Side chains at an antibody interface with an HMA domain protein

An arginine sits on a helix, between a proline and a nearby tyrosine and aspartate, at the site studied here. The target is an HMA domain-containing protein from Bacteroidota, and the binder is an antibody Fv. All structures and outcomes below come from computation, and none reflects a measured affinity.

Target sequence: MKTLKIWLFSLVLTGLATVGFAQGGKKGEEVKIKTSAVCGMCKATLEKGLAYEKGVNKATLDVESKILTVSYNGEKTSLDKIKKAVNELGYDADNSPAAPRAYDRLDACCKKDAVH

Starting binder: VH: DVQLQESGPSLVKPSQTLSLTCSVTGDSARRLALSWIRKFPGNRLEYMGYVYNREFFHYNPSLKSRISITRDTSKNQYYLDLNSVTTEDTATYYCANTTLDYWGQGTLVTVSA VL: DIVLTQSPATLSVTPGNSVSLSCRASQSIDDDLHWYQQKSHESPRLLIKYADELMSGIPSRFRGRGRGTRFRLSINSVETEDFGMYFCQQALVYPLTFGGGTKLEIK

Computed backbone of the complex, before any changes:
């Protein structure tokens, strides 16, 4: 359990210019962000919203784990900017809370205090 | 359709830990993200933080080293722990939902030697 | 943190007259401002969201307005049930913050 918390915080600091050069190609950095997403509508909202974020190449949310994997160009964006984009879509991103208005305007099924 | 009720001691000594419980009932209790707010003498309100689960929570930076907000899903209860209290922590403590539109009745906690 | 300054601290009014309460933000919060009423021995009650959106069940004599840094809550023809504390709250960023309150009391 302790090791999982450390894992979540370290992804950006390693500068993930990966030795294996996953399909990141030019500036292919990758980060995993734990989100407050709870349903398939959340997956669609996050993936679509981040596809429009400058510098993001791909975003994939695993609904079961709530982990958002983002491939991005580190010259155009950063982990902090990506977390802010997630917050502005109404979701917590690791320890960064959702923007209050964005959260309030989510569909009921997507809110942290909704019943499913 | 959600009901919130705070409970816990009304008197705590300085340097001890203040521990409160928020009990949640109603149709939405299972997935409630819960906030704590306190009102000091003189009517100043302070947002303390929220918890959804062990992975998603947020604390007011003014309290970050002293505060813990947790939940027990099986009991539909949420807990506030505030360490190392002083008389300045005397306040009425409320639990509420994240958007602050449902509030418990509040419980007065006095910190006194 | 965003500081909210409410004025006046106390407002004395005869029932039937109208009042206006002020809330000023230390920086622009657009319309991300809510108003609460708290009567003696009760919990805060949300009156208005987003500066001017009256909550269901709140009498129409309550009105909010403002944007940016200056906001007002108006109560037209105050009734005896309206006496108590009124707080503004910003909802733009965490930590959420509240104004110091205005006490509305009988003159």
């Amino acid at each position: 359990m302790k090791t999982l918390k450390i894992w979540l915080f370290s992804l950006v600091l390693t500068g993930l210019a990966t030795v294996g050069f996953a399909q990141g190609g030019k500036k292919g950095e990758e980060v995993k962000i734990k989100t407050s997403a709870v349903c398939g509508m959340c997956k669609a909202t996050l993936e679509k919203g981040l596809a429009y974020e400058k510098g993001v190449n791909k975003a994939t949310l695993d609904v079961e784990s709530k982990i958002l994997t983002v491939s991005y160009n580190g010259e155009k964006t950063s982990l902090d900017k990506i977390k802010k984009a997630v917050n502005e879509l109404g979701y917590d991103a690791d320890n960064s809370p959702a923007a209050p208005r964005a959260y309030d305007r989510l569909d009921a099924c997507c809110k942290k205090d909704a019943v499913h | 359709d959600v009901q919130l009720q705070e409970s816990g001691p009304s008197l705590v000594k300085p340097s001890q830990t203040l521990s409160l419980t928020c009990s949640v009932t109603g149709d939405s209790a299972r997935r409630l993200a819960l906030s704590w707010i306190r009102k000091f003498p003189g009517n100043r309100l302070e947002y303390m933080g929220y918890v959804y689960n062990r992975e998603f929570f947020h604390y007011n930076p003014s309290l970050k080293s002293r505060i813990s907000i947790t939940r027990d899903t099986s009991k539909n209860q949420y807990y506030l722990d505030l360490n190392s209290v002083t008389t300045e922590d005397t306040a009425t403590y409320y639990c509420a939902n994240t958007t602050l539109d449902y509030w418990g009745q509040g419980t007065l906690v006095t910190v006194s030697a | 943190d965003i500081v909210l300054t409410q004025s006046p601290a106390t407002l004395s009014v005869t029932p039937g007259n109208s009042v206006s309460l002020s809330c000023r933000a230390s920086q622009s919060i657009d319309d991300d401002l809510h108003w609460y009423q708290q009567k003696s021995h009760e919990s805060p009650r949300l009156l208005i969201k987003y500066a001017d959106e009256l909550m269901s069940g709140i009498p129409s004599r309550f009105r909010g307005r403002g944007r940016g840094t200056r906001f007002r809550l108006s109560i037209n023809s105050v009734e005896t049930e309206d006496f108590g504390m009124y707080f503004c709250q910003q909802a733009l960023v965490y930590p959420l913050t509240f104004g110091g309150g205005t006490k509305l009391e009988i003159k």

Numbering runs sequentially along each chain, without antibody-specific conventions. Each candidate is compared with the parent sequence, the best design up to that point.

What does heavy-chain H58L in CDR-H2 do? The predicted effect is strongly negative. The histidine rests against target P97, whereas with leucine the complex cannot be placed reliably. A flat, polar ring may suit this spot better than a branched hydrocarbon. The parent sequence stays.

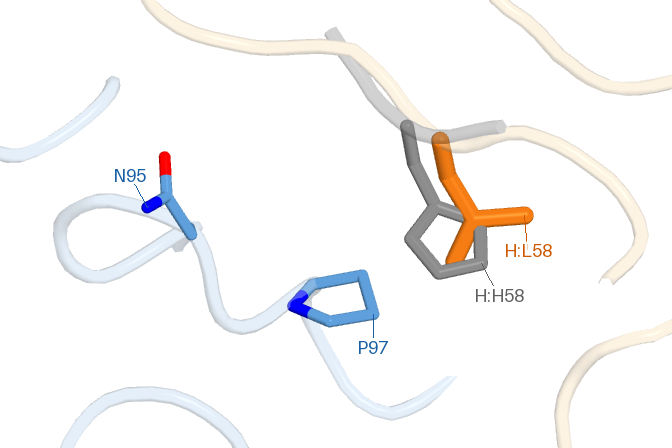
Heavy-chain H58L beside target N95 and P97, with the old side chain gray, the new one orange and target residues blue. The close-ups each come from a single predicted structure, whose polar contacts are dashed; the discussion ignores those that don't recur across predictions.

How do heavy-chain L32G, E55D and F57I fare together? This candidate is predicted to bind better and becomes the parent sequence. In CDR-H1, leucine lies against target D113, while glycine only grazes K112 and D113. In CDR-H2, the shorter aspartate keeps the salt bridge to target K34, and neither side chain at 57 makes steady contact. Heavy-chain R31 loses touch with target H116. Glycine may let its loop settle closer, but no single change can be credited.

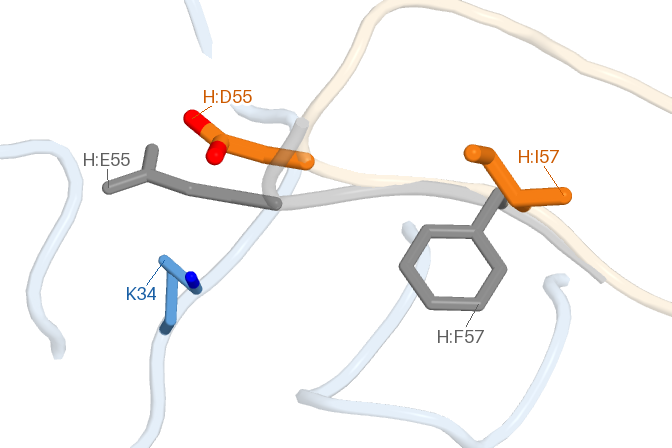
Heavy-chain E55D and F57I, shown with target K34.

What follows from heavy-chain R31Q with light-chain Y50D and Y94W? Computed binding goes down sharply, and no dependable pose emerges. In the parent sequence, heavy-chain R31 brushes target K112 to A114. Light-chain Y50 leans on target R101 and hydrogen-bonds to D104, and light-chain Y94 covers target P97 and P100. An aspartate near D104 could be repelled and tryptophan could crowd the prolines, but these effects cannot be separated.

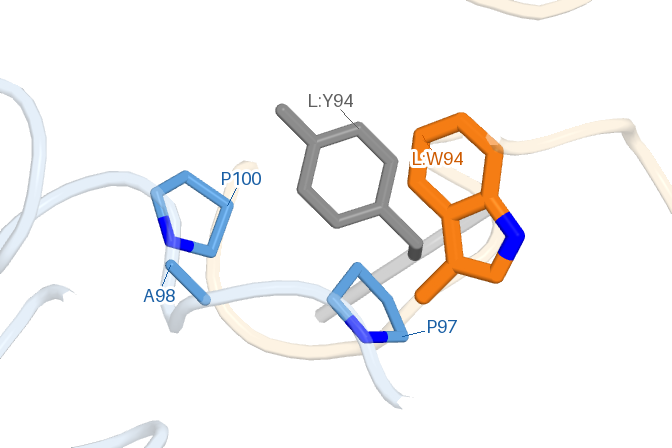
Light-chain Y94W, laid onto the earlier design's pose, with target P97, A98 and P100.

What about heavy-chain H58N with light-chain K49H and Y50S? The candidate is predicted to bind much worse, with its placement unresolved. Heavy-chain H58 lies along target N95, S96 and P97, framework light-chain K49 forms a salt bridge with target D104, and light-chain Y50 spans R101 and D104. Giving up two rings and a dependable positive charge plausibly removes too much support.

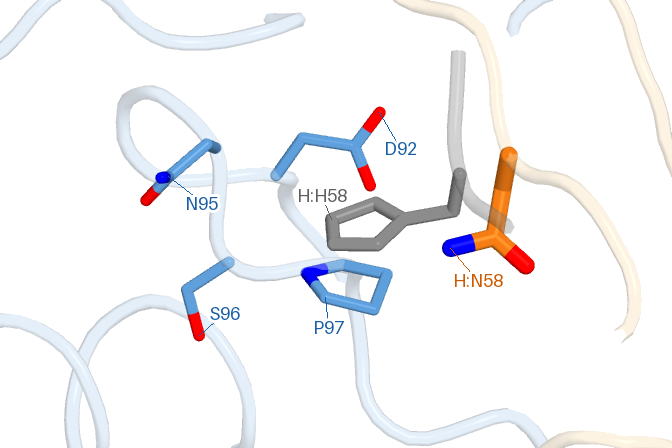
Heavy-chain H58N near target D92, N95, S96 and P97.

How do light-chain D32S and L92I compare with the parent sequence? Their predicted effect is negative. The CDR-L1 aspartate forms a salt bridge with target R101, which serine hardly reaches. Leucine and isoleucine at 92 both just skim target P100. The lost charge pair is the likelier cause, though it is not tested alone.

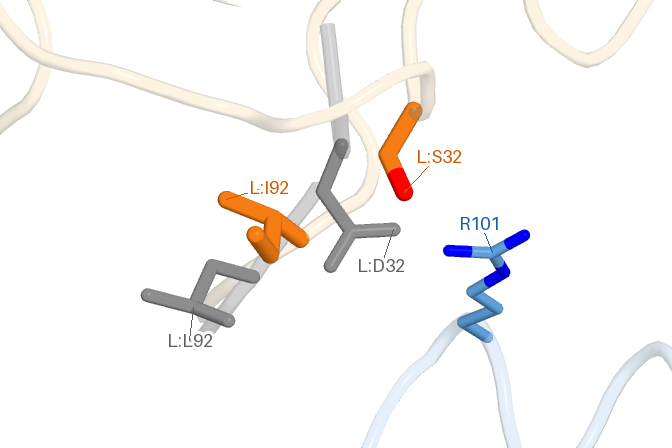
Light-chain D32S and L92I, shown with target R101.

What happens with heavy-chain A29S and Y52F? Computed binding goes up, and both changes are carried forward. Position 29 has no steady target contact before or after. Tyrosine at 52 rests on target K112, whereas phenylalanine meets S36, V38 and Y103. Light-chain Y50 also gains contact with target R105. Shedding the hydroxyl may let the ring sit in less polar surroundings, although an indirect contribution from serine remains possible.

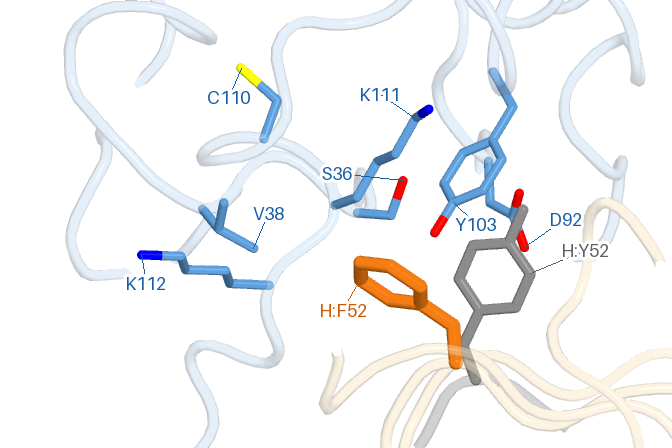
Heavy-chain Y52F among target S36, V38, D92, Y103, C110, K111 and K112.

What is the effect of heavy-chain F56I? This single CDR-H2 change is predicted to bind better, giving a new parent sequence. Phenylalanine touches target K34, T35, S36 and D92, and isoleucine trades S36 for D94. Elsewhere, heavy-chain V2, D27 and R31 gain contacts with target V115, A114 and V38 respectively, while light-chain Y50 and E53 lose theirs with R105. The smaller branched side chain seems to allow a shift that engages more of the heavy chain.

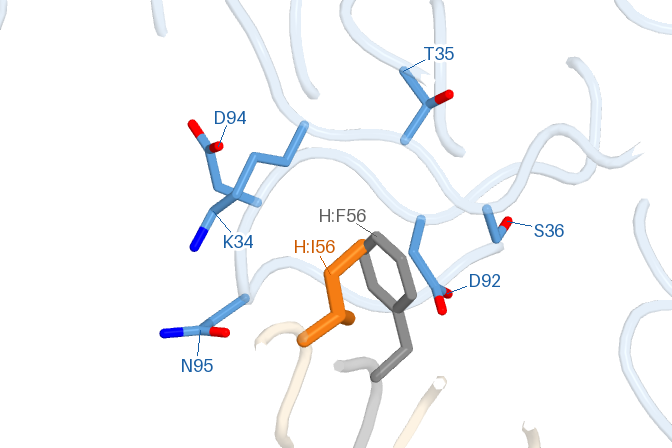
Heavy-chain F56I with target K34, T35, S36, D92, D94 and N95.

Where does light-chain Y50K in CDR-L2 lead? Computed binding falls steeply. Tyrosine supplies a ring against target R101 and a hydrogen bond to D104, while lysine puts a positive charge close to R101. Light-chain D30 gains a salt bridge to that arginine, but heavy-chain G32, I56 and N97 lose contacts. Repulsion probably contributes, and the earlier aspartate and serine candidates are consistent with a need for the tyrosine itself.

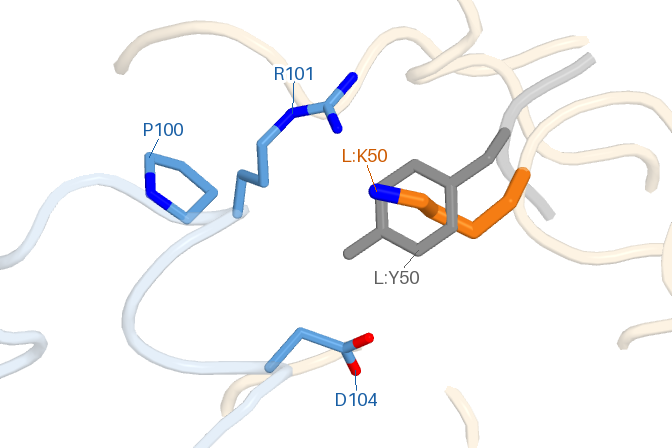
Light-chain Y50K beside target P100, R101 and D104.

What does heavy-chain R31L in CDR-H1 do? It is predicted to bind worse. In the current parent sequence, arginine touches target V38, K112 and D113 and hydrogen-bonds to the backbone of C109 and K111. Leucine retains only D113. Heavy-chain D55 gains a salt bridge with target K34, but heavy-chain V2, D27 and G32 lose their hold on the target's tail. Arginine's reach and hydrogen-bond donors appear to anchor this loop.

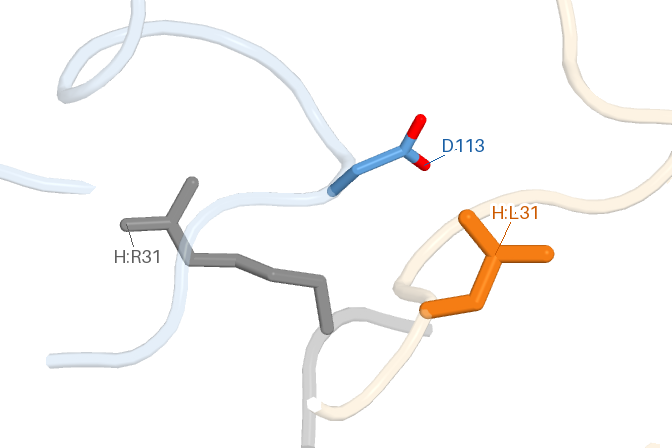
Heavy-chain R31L and target D113, with the old binder laid onto the new pose.

How do heavy-chain F52Y and D55G fare? The predicted effect is large and negative. Phenylalanine contacts target S36, V38, K66 and K112, while tyrosine keeps only S36 and K112. The backbone of heavy-chain D55 hydrogen-bonds to target K34, which glycine merely brushes, along with D94 and N95. Heavy-chain R31 also loses V38 and both bonds to the target backbone. This fits a preference for phenylalanine at 52, but glycine's flexibility may share responsibility.

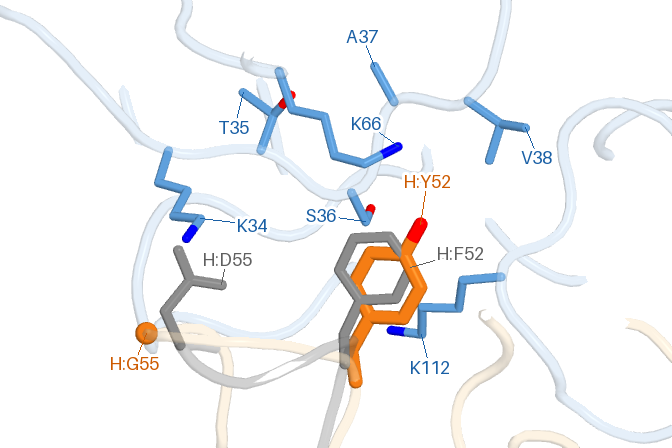
Heavy-chain F52Y and D55G with target K34, T35, S36, A37, V38, K66 and K112.

What comes of heavy-chain Y50N in CDR-H2? Computed binding drops a long way. Tyrosine lies against target D92 and P97 and hydrogen-bonds to D92, whereas the asparagine candidate has no trustworthy pose. Asparagine can form hydrogen bonds too, but it probably lacks the length and surface to serve both target residues.

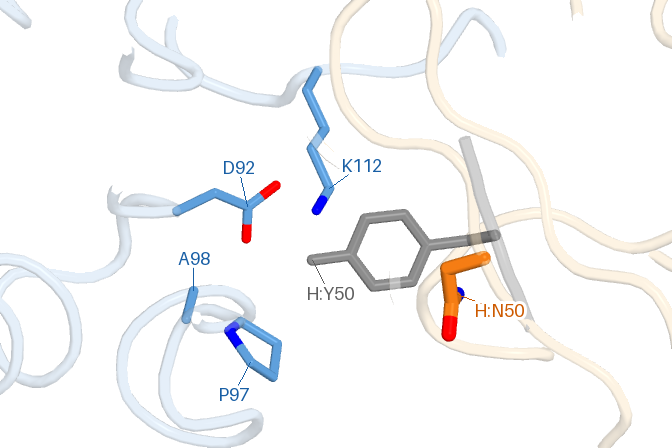
Heavy-chain Y50N, laid onto the earlier design's pose, with target D92, P97, A98 and K112.

What if heavy-chain R31L is paired with light-chain L96F? The pair is predicted to bind far worse. Leucine at 31 again keeps only target D113, and heavy-chain V2, D27 and A33 lose contacts with the target's tail. In CDR-L3, phenylalanine presses on target P100, which leucine scarcely touches. The drop exceeds that for R31L alone, suggesting that the added bulk carries a cost despite the closer contact.

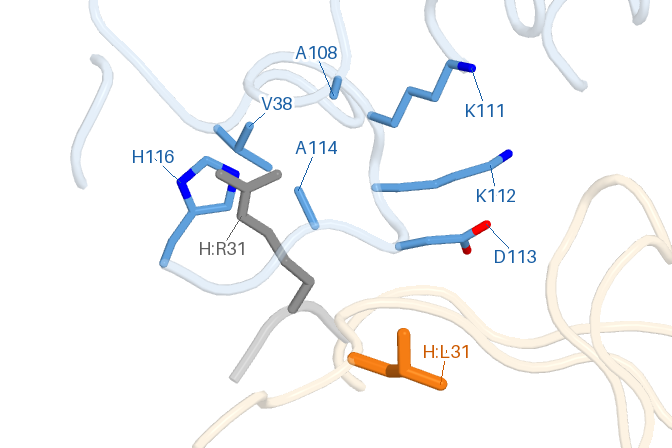
Heavy-chain R31L with target V38, A108, K111, K112, D113, A114 and H116.

How does heavy-chain F52Y do alongside light-chain Y94I and L96F? The predicted effect is heavily negative, and the binding geometry is uncertain. The changes alter the heavy-chain ring beside target V38, remove the light-chain ring covering P97 and P100, and enlarge a side chain at the edge of P100. Any of them could disturb the fit.

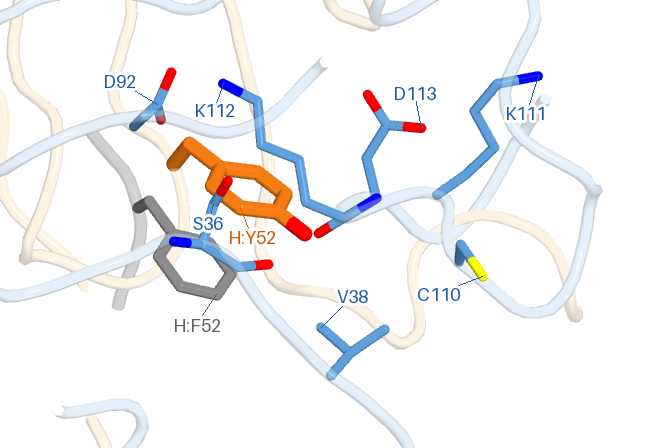
Heavy-chain F52Y, laid onto the earlier design's pose, with target S36, V38, D92 and C110 through D113.

What results from heavy-chain R31L with T98Q? Computed binding goes down markedly. Leucine at 31 now has no steady contact. In CDR-H3, threonine touches target Y103 and K112 and hydrogen-bonds to D113 through both backbone and side chain. Glutamine keeps Y103 and K112 but bonds to K112 instead of D113. As with R31L alone, the heavy-chain D55 salt bridge appears and the V2, D27 and G32 contacts vanish. The larger drop suggests that compact threonine fits better.

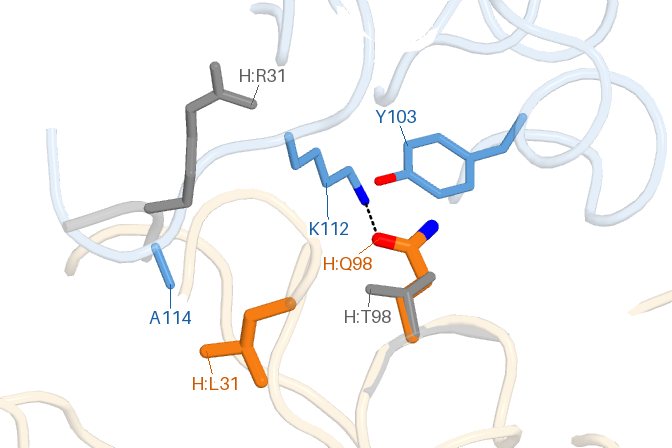
Heavy-chain R31L and T98Q with target Y103, K112 and A114, the old binder laid onto the new pose.

What does light-chain A91D in CDR-L3 do? The candidate is predicted to bind much worse and cannot be positioned with confidence. Alanine lightly touches target P100 and R101. An acid might seem a natural partner for that arginine, but the space may be too tight or too shielded for a charge. The contacts do not settle which.

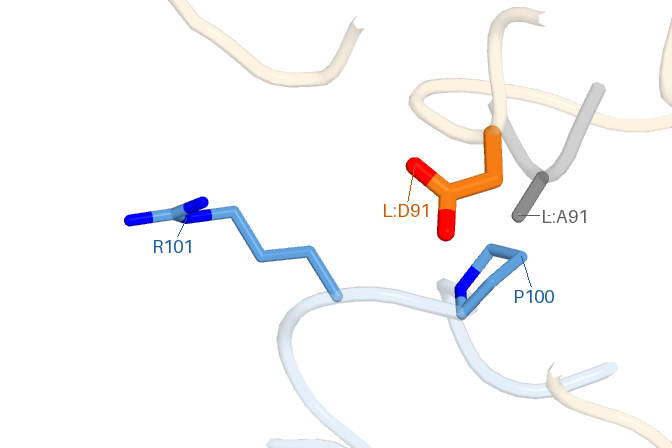
Light-chain A91D beside target P100 and R101.

The best design overall is the candidate that introduces heavy-chain F56I, and it also carries heavy-chain A29S, L32G, Y52F, E55D and F57I. It is predicted to bind far better than the starting binder, with a confidently modelled interface.

Final binder: VH: DVQLQESGPSLVKPSQTLSLTCSVTGDSSRRGALSWIRKFPGNRLEYMGYVFNRDIIHYNPSLKSRISITRDTSKNQYYLDLNSVTTEDTATYYCANTTLDYWGQGTLVTVSA VL: DIVLTQSPATLSVTPGNSVSLSCRASQSIDDDLHWYQQKSHESPRLLIKYADELMSGIPSRFRGRGRGTRFRLSINSVETEDFGMYFCQQALVYPLTFGGGTKLEIK

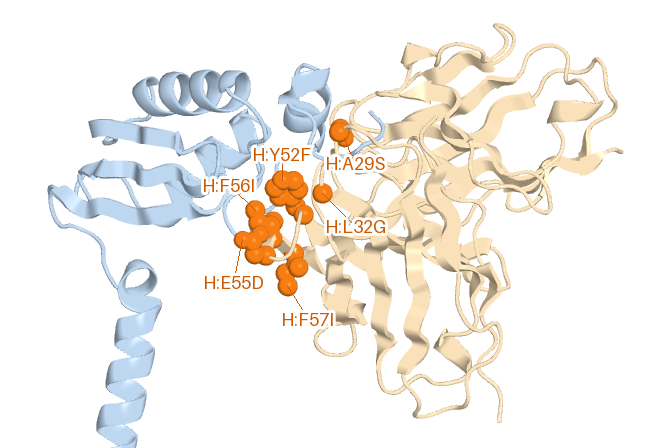
The whole final complex, with the target pale blue, the binder pale orange and side chains that differ from the start as orange spheres.

Around the target's helix, the predictions favor matched charges: light-chain D31 and D32 for target R101, and light-chain K49 for D104, with light-chain Y50 spanning both. Along the proline-bearing stretch they favor rings, with heavy-chain Y50 on target D92 and P97, heavy-chain H58 on P97, and light-chain Y94 on P97 and P100.

Near target K34 to V38, the predictions favor isoleucine at heavy-chain 56 and, less certainly, phenylalanine at 52. For target C109 to V115, they favor hydrogen bonding from heavy-chain R31, N97 and T98 and from the backbone of G32 and A33. They argue against lysine at light-chain 50, aspartate at light-chain 91, leucine at heavy-chain 31 or 58, asparagine at heavy-chain 50 and, more tentatively, extra bulk at light-chain 96 or heavy-chain 98.